# Designing a minibinder for the bacteriophage SPP1 head-tail adaptor

Target, an SPP1 head-tail adaptor sequence from an uncultured Caudovirales phage: MAVSQSATITAANTFTTPIQIIGWYNVSISRPSGVVGTLGGTTATVQRSFDNGVTWLDLKQWIVTAEEYGFEPEGSLIRVGVKTAQYVLSVNVRIGHEGGMTK

Starting binder, 91 residues: SLEALSDLELVRLARGGDREAFAELMRRYYAEQAEEIERLERTDPAIQRYFERHYRRFGGPGGLSEMDDAEAMALLVRYDEELRRLLRERQ

A model of the two together, with the target as the first chain:
């Protein structure tokens, strides 16, 4: 069962609630309209924190819609959203464990 | 601040990867009409196709980073004029 966080971002400096990720994870960046390609000038950013959310480091950015996977071997807090001064049009963002069941 | 820069200066910065300059430039084009644009994007195929074409022209390989400043500026102006036309037709 995957644990995930998502949001519709309608303002700058807005991110999903942080989620602890160890291992594979997925990121979904989409437009509320369903348009594929452009984020209308908005940049979506995935960030990680190794200090329980005190500081955040940019991991990857997108100016287009995306469905991607990443890997966090050491574990970290992860969030996805839009940084200050990088918002133009709204975006839907989601980050979650790339689901795997351990038996 | 970025608000004080000309459109051409913003284009130069955006071509260099400055995400804040790119956002400022796009806010200038979308300005007072962002809510209407987002509303139409959900239901209007011509608006949807406009944004797909914009991305293909400027956001992918062979896009904004590979144009000279004047070419990029002229094309961005033409695309903004097309968007404004589409919006006027829908009022």
């Amino acid at each position: 069962m995957a644990v995930s966080q998502s949001a519709t971002i309608t303002a700058a400096n807005t991110f999903t609630t942080p989620i602890q990720i160890i291992g594979w994870y997925n990121v979904s960046i989409s437009r509320p309209s369903g348009v594929v390609g452009t984020l209308g000038g908005t940049t979506a950013t995935v960030q990680r924190s190794f200090d329980n959310g005190v500081t955040w480091l940019d991991l990857k950015q997108w100016i287009v819609t995306a469905e991607e996977y990443g890997f966090e071997p050491e574990g970290s807090l992860i969030r996805v959203g839009v940084k200050t001064a990088q918002y133009v049009l709204s975006v839907n963002v989601r980050i979650g464990h790339e689901g795997g069941m351990t038996k | 601040s970025l608000e004080a820069l000309s459109d051409l200066e913003l284009v130069r910065l955006a071509r260099g990867g400055d995400r804040e300059a790119f956002a400022e430039l796009m806010r200038r084009y979308y300005a007072e009409q962002a809510e209407e644009i987002e509303r139409l994007e959900r239901t209007d195929p011509a608006i949807q196709r406009y944004f797909e074409r914009h991305y293909r022209r400027f956001g992918g390989p062979g896009g904004l980073s590979e144009m000279d400043d004047a070419e990029a500026m002229a094309l961005l102006v033409r695309y903004d004029e097309e968007l404004r036309r589409l919006l006027r037709e829908r009022q």

The site consisted mostly of target loops: R31 to G41, the region around I63, and T84 to S90. The binder's second helix lay against target G40, G41, I63 and V88, its third against R31, S33, L89 and S90, and its fourth against V35, G37 and T38.

All structures and binding outcomes here were computed, and none was measured. Every change was made to the binder, starting from the template, the best design at that point.

## Helix 2 and the flanking helices

Round 1 combined R19E, E20S, A23Q and F51Y. R19 had rested on target I63 and F51 on target V35 and T38, while E20 and A23 only brushed the region around target Q86. The variant ranked lower and could not be placed reliably. Reversing the charge at 19 may have contributed, but the four effects were inseparable.

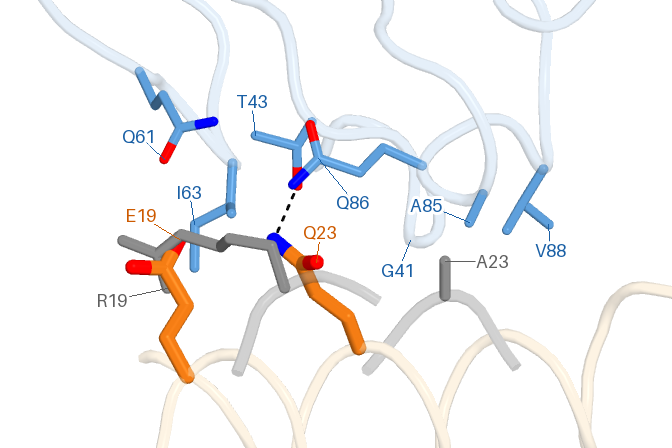
A23Q and R19E are shown near target G41, I63 and Q86, with old side chains gray, new ones orange and target residues blue. Throughout, dashed lines are the polar contacts of just the one model drawn; only those that persist from model to model count as bonds in the text.

Round 2 tried G16N, A23V, R27S and Y55D. G16 had no lasting contact, A23 grazed the target, R27 lay on target V88 and Y55 on target G37. The design scored below the template, with no dependable pose. A charged aspartate was plausibly a poor replacement for a ring covering glycine.

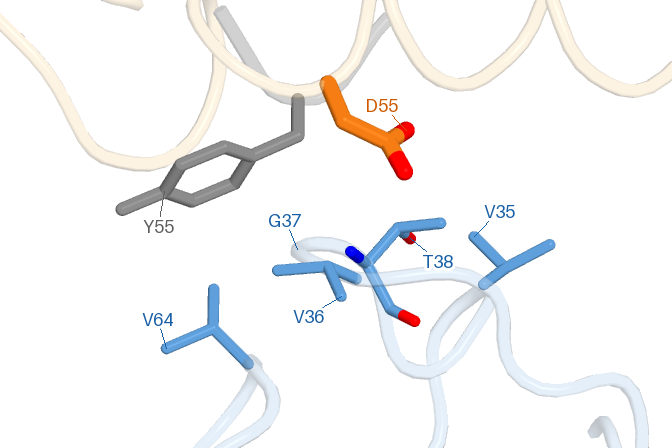
Y55D is overlaid on the earlier pose beside target V36, G37 and T38.

Round 3 paired R19E with E38Q. R19 had touched target I63, while E38 lay against target L89 and hydrogen-bonded to S90. The modelled interaction got weaker and the pose was uncertain, suggesting that at least one of the two original charges mattered.

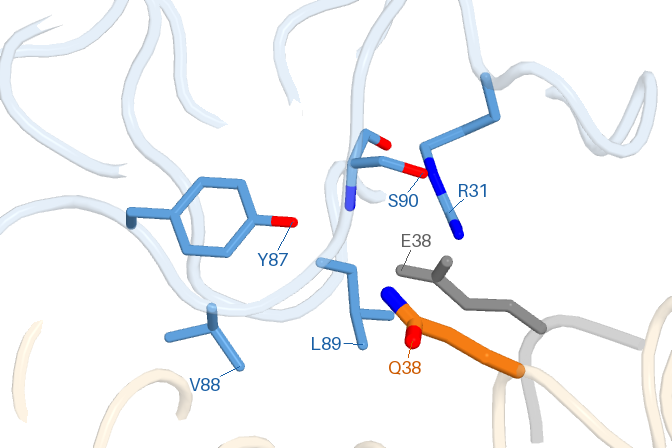
E38Q is shown with target R31, L89 and S90.

Round 4 introduced A23T and A34V, at alanines that had scarcely reached the target: A23 near G41, A85 and Q86, and A34 near L89. The pair ranked far higher and became the template. T23 hydrogen-bonded to the target G41 backbone and leaned on Q86, while V34 met target L89. Binder R19 gained a hydrogen bond to target Q61, although binder F22, R27 and Y30 each lost a contact. The larger side chains probably filled gaps, but neither was tested alone.

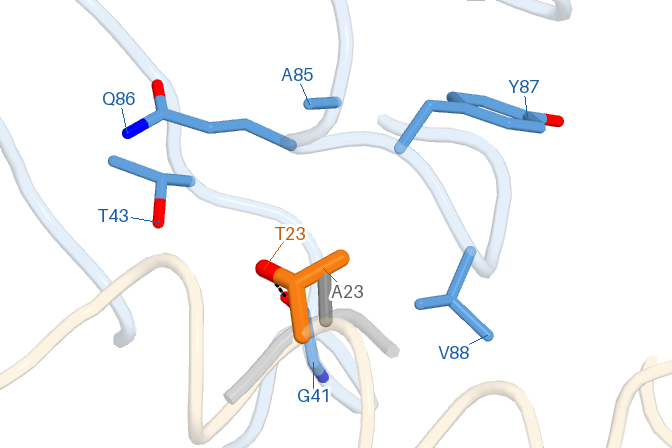
A23T is shown with target G41, A85 and Q86.

## The target's R31 to T38 loop and its surroundings

Round 5 made E41K and L76I. Binder E41 had formed a salt bridge with target R31, hydrogen-bonded to S33 and touched V35; L76 only skimmed target T38. The variant scored far below the template and had no reliable placement. Lysine likely replaced attraction to the arginine with repulsion.

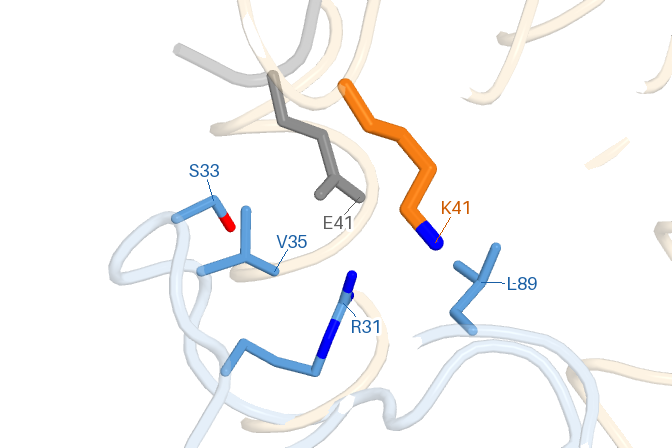
E41K is overlaid on the earlier pose near target R31, S33 and V35.

Round 6 combined T23A with Y55L. T23 had bonded to target G41 and touched Q86, and Y55 now lay on target V36. The modelled interaction got stronger, and both changes were kept. A23 still touched Q86 and L55 still touched V36, while binder R27 regained target V88, and Y30 and E38 settled against target L89. A few contacts around target V35 and G37 disappeared. The threonine's hydrogen bond thus seemed dispensable, perhaps because the smaller side chains let the helices sit differently.

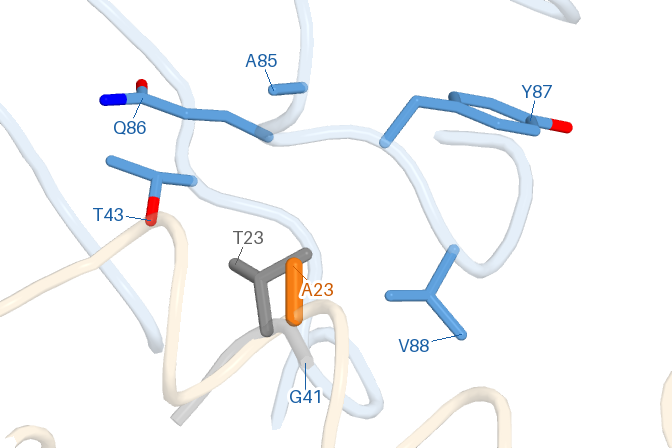
T23A is shown with target G41, Q86 and V88.

Round 7 brought G16A, Y29L, Q33Y and F51Q. Only F51 had been in steady contact, lying on target T38 and L89 with a backbone hydrogen bond to T38. The design ranked higher and became the template. Q51 made only glancing contact, and the other three still made no lasting ones. Binder E38 gained a salt bridge to target R31 and E41 touched target V35, while V34 and E52 loosened their hold. The benefit may have been indirect, through the new salt bridge or steadier helices, since alanine favors a helix more than glycine does.

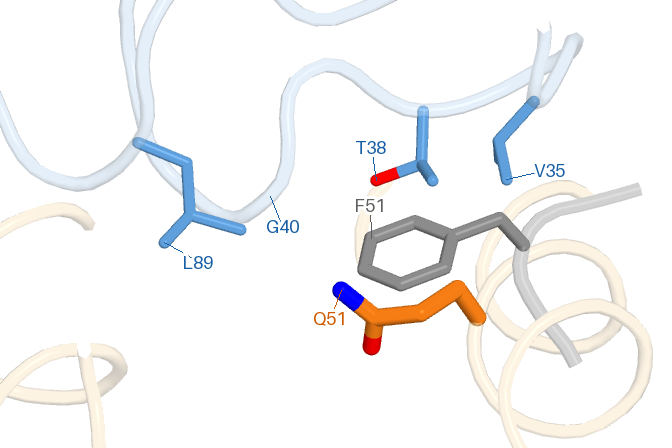
F51Q is shown with target V35, T38 and L89.

## The target's R31, L89 and S90 patch and nearby contacts

Round 8 tested E38W and G60Y. E38 had paired with target R31, lain on L89 and bonded to both the backbone and side chain of S90; G60 just reached target I63 and V64. The variant ranked far lower, with no trustworthy pose. Tryptophan could not reproduce that polar network, and tyrosine may also have strained the binder's loop.

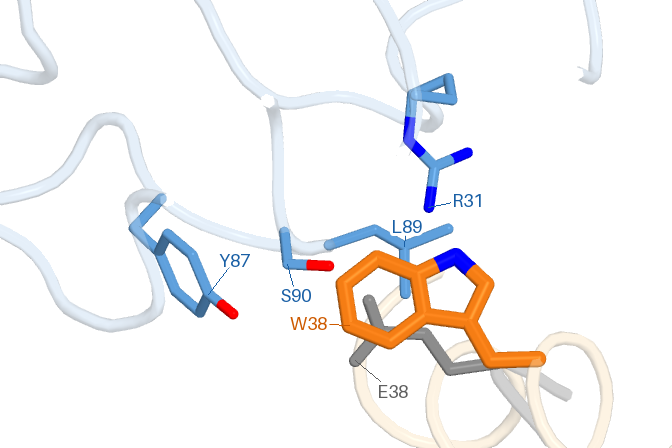
E38W is overlaid on the earlier pose near target R31, L89 and S90.

In round 9, F22R replaced a ring resting on target G41 and I63, and E38Q altered the partner of target R31 and S90. The modelled interaction got much weaker. Q38 preserved the L89 contact and S90 hydrogen bonds but lost the salt bridge, while R22 bonded to the G41 backbone and left I63. Hydrogen bonds apparently could not make up for the lost charge pair, the lost nonpolar contact, or both.

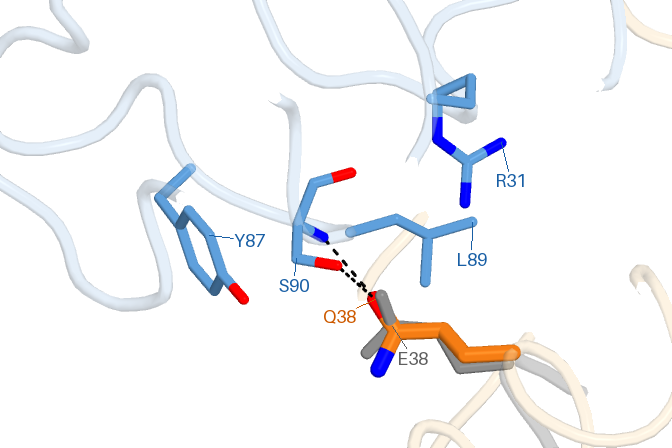
E38Q is shown beside target R31, Y87, L89 and S90.

Round 10 made Y30R and G59K. Y30 had covered target G40, V88 and L89, and G59 sat at the fringe of target I63 and V64. The design scored far below the template and its position was unresolved. Both changes put positive charge beside nonpolar surfaces, a likely mismatch.

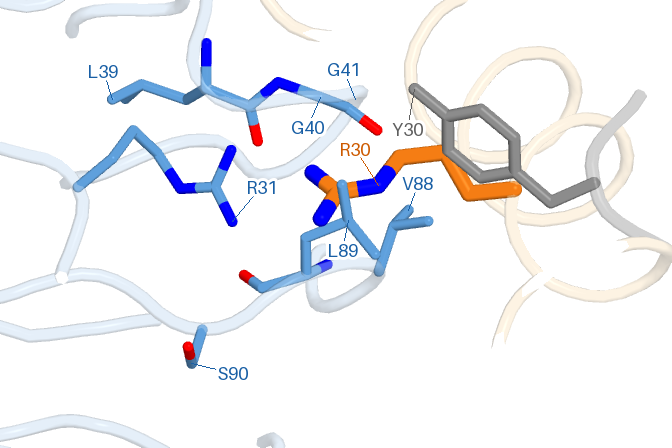
Y30R is overlaid on the earlier pose near target G40, V88 and L89.

## Helix 4 and the helices beside it

Round 11 combined A23L, E52D, G59E and G60N. A23 had sat against target Q86; E52 brushed target V35 and V36, and the glycines brushed I63 and V64. The variant ranked far lower, without a dependable pose. Crowding at 23 or a disturbed end to helix 4 could explain this.

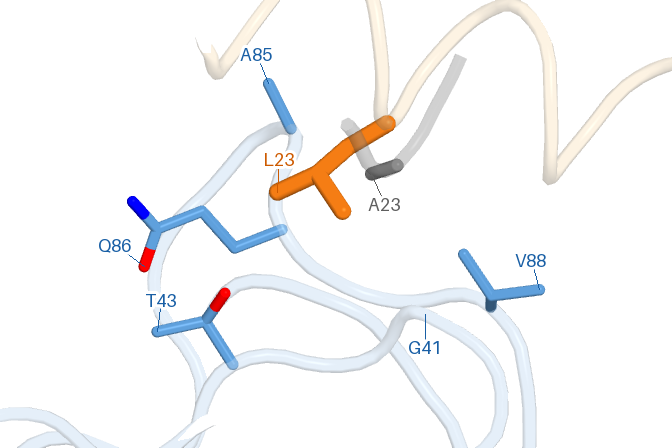
A23L is shown with target G41, A85 and Q86.

Round 12 placed isoleucine at two positions, E41I and G59I. E41 had engaged target R31, S33 and V35, whereas G59 hardly touched I63 and V64. The modelled interaction got much weaker, and no clear pose emerged. Like lysine, isoleucine at 41 could not pair with R31, though the change at 59 may have shared the cost.

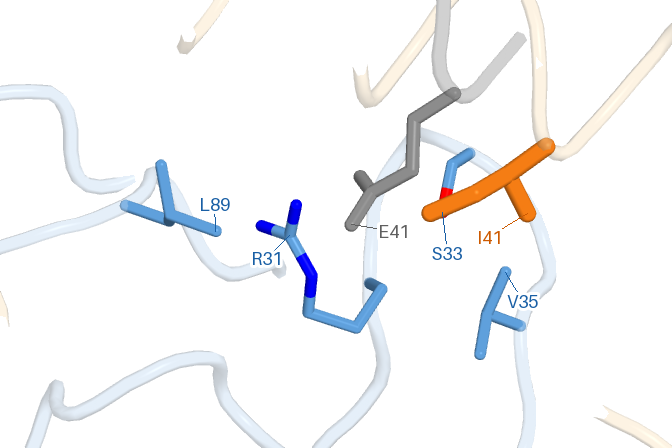
E41I is shown with target R31, S33 and V35.

## The target's A85 to S90 loop and adjoining contacts

Round 13 made R19A, F22W, V34R and E38R. R19 had touched target T43, I63 and Q86, and F22 target G41 and I63. V34 was close to target V88 and L89, and E38 bridged R31 and S90. The design scored far below the template and could not be positioned with confidence. Two new arginines near target R31 were plausibly repelled, on top of altered packing in helix 2.

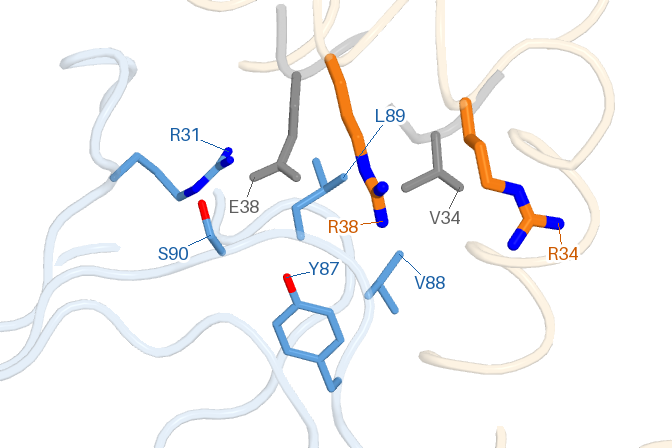
E38R and V34R are overlaid on the earlier pose near target R31, L89 and S90.

Round 14 paired Y30F, at the residue covering target G40, V88 and L89, with E38V, at the partner of R31 and S90. It ranked far lower. F30 held V88 and L89 but lost G40, V38 lost all the polar bonds, and binder E41 lost its hydrogen bond to target S33. Valine seemed the likelier cause, although the tyrosine hydroxyl was not tested separately.

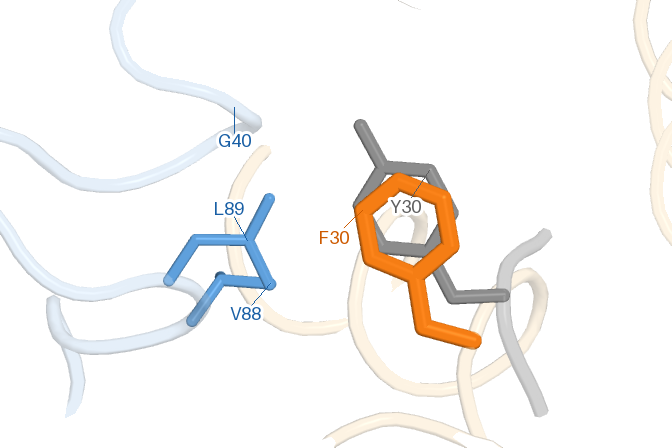
Y30F is shown with target G40, V88 and L89.

Round 15 tried R27S and E81M. R27 had hydrogen-bonded to the backbone of target A85 and Y87 and lain on V88; E81 had no regular contact. The variant scored about level with the template, which was retained. S27 lost both bonds and only grazed V88, and M81 stayed clear. R27's contacts were perhaps worth little, unless M81 compensated.

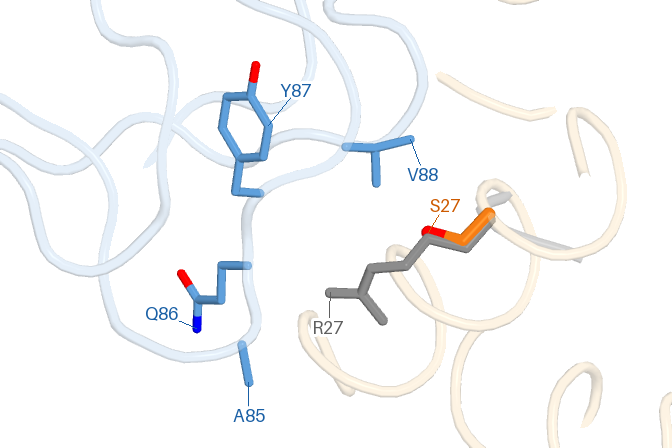
R27S is shown with target A85, Y87 and V88.

Round 16 applied E38L and E41W to the two glutamates paired with target R31, which also bonded to S90 and S33 respectively. The modelled interaction got much weaker, leaving no reliable pose. Nonpolar replacements presumably left the arginine and serines without partners.

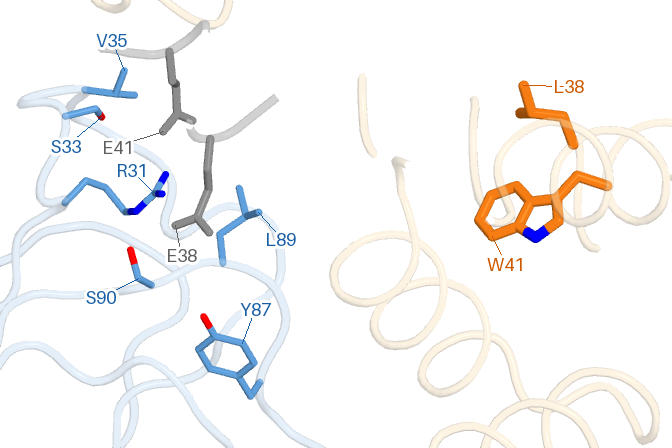
E41W and E38L are overlaid on the earlier pose near target R31, S33 and S90.

Round 17 combined A23V, R27V, L55N and G59V. A23 had touched target Q86, R27 target A85, Y87 and V88, and L55 target G37 and V64; G59 was barely involved. The design ranked far lower. V23 kept Q86 and V59 reached I63, but V27 lost its hydrogen bonds and N55 abandoned G37 and V64. Given round 15, lost packing at 55 or three helix-disfavoring valines seemed likelier causes than the missing bonds.

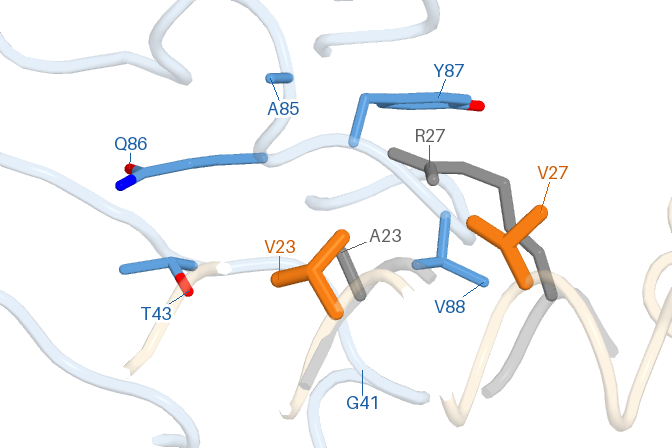
A23V and R27V are shown with target A85, Q86, Y87 and V88.

Round 18 made A23V, against target Q86, and E52D, at the edge of target V35 and V36. It scored far below the template, with an uncertain pose. The sparse original contacts did not explain this, though both new residues suit a helix less well.

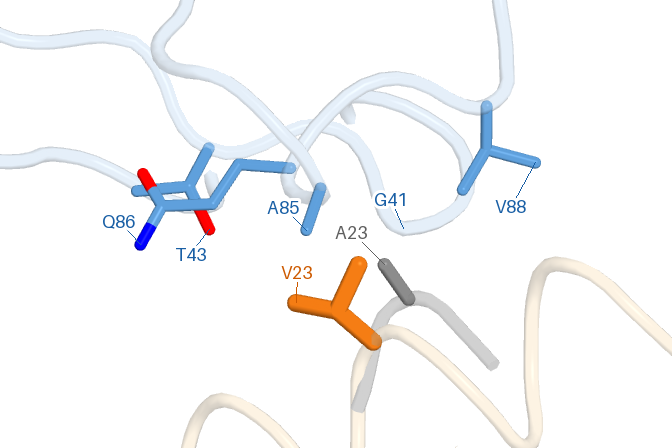
A23V is shown with target G41, Q86 and V88.

## What the target wants

The best design came from round 7. It carried G16A, Y29L, Q33Y, A34V, F51Q and Y55L, and ranked far higher than the start, with a confidently predicted interface.

Final binder: SLEALSDLELVRLARAGDREAFAELMRRLYAEYVEEIERLERTDPAIQRYQERHLRRFGGPGGLSEMDDAEAMALLVRYDEELRRLLRERQ

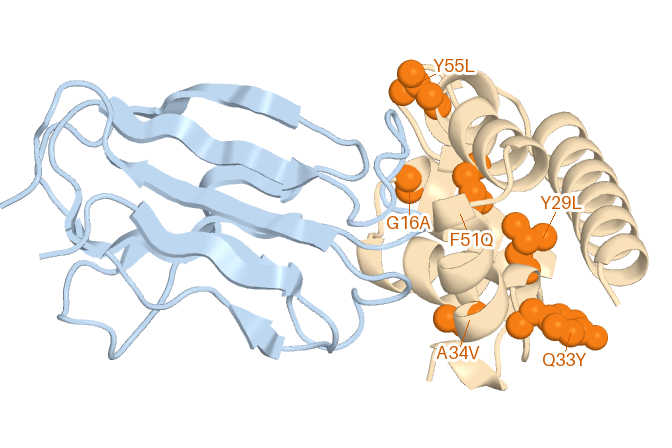
The final complex is shown with the target pale blue, the binder pale orange and side chains that differ from the start as orange spheres.

The predictions favored glutamates at binder positions 38 and 41, both pairing with target R31 and bonding to S90 and S33 respectively. Every variant that replaced either ranked lower, though always alongside other changes.

They also favored broad side chains over the target's glycines and nonpolar residues: binder F22 on G41 and I63, M26 (never varied) on G40, G41 and V88, Y30 on G40, V88 and L89, and L55 on G37 and V64. Binder R19 was best kept against target T43, I63 and Q86. Alanine suited position 23, where threonine was the only alternative found in an improved design. V34 arrived with the largest gain but ended with little contact, and position 27 appeared to tolerate serine.

The predictions argued against positive or nonpolar replacements facing target R31, charged or small polar residues at binder 22, 30 and 55, and, less certainly, replacing binder G59 and G60.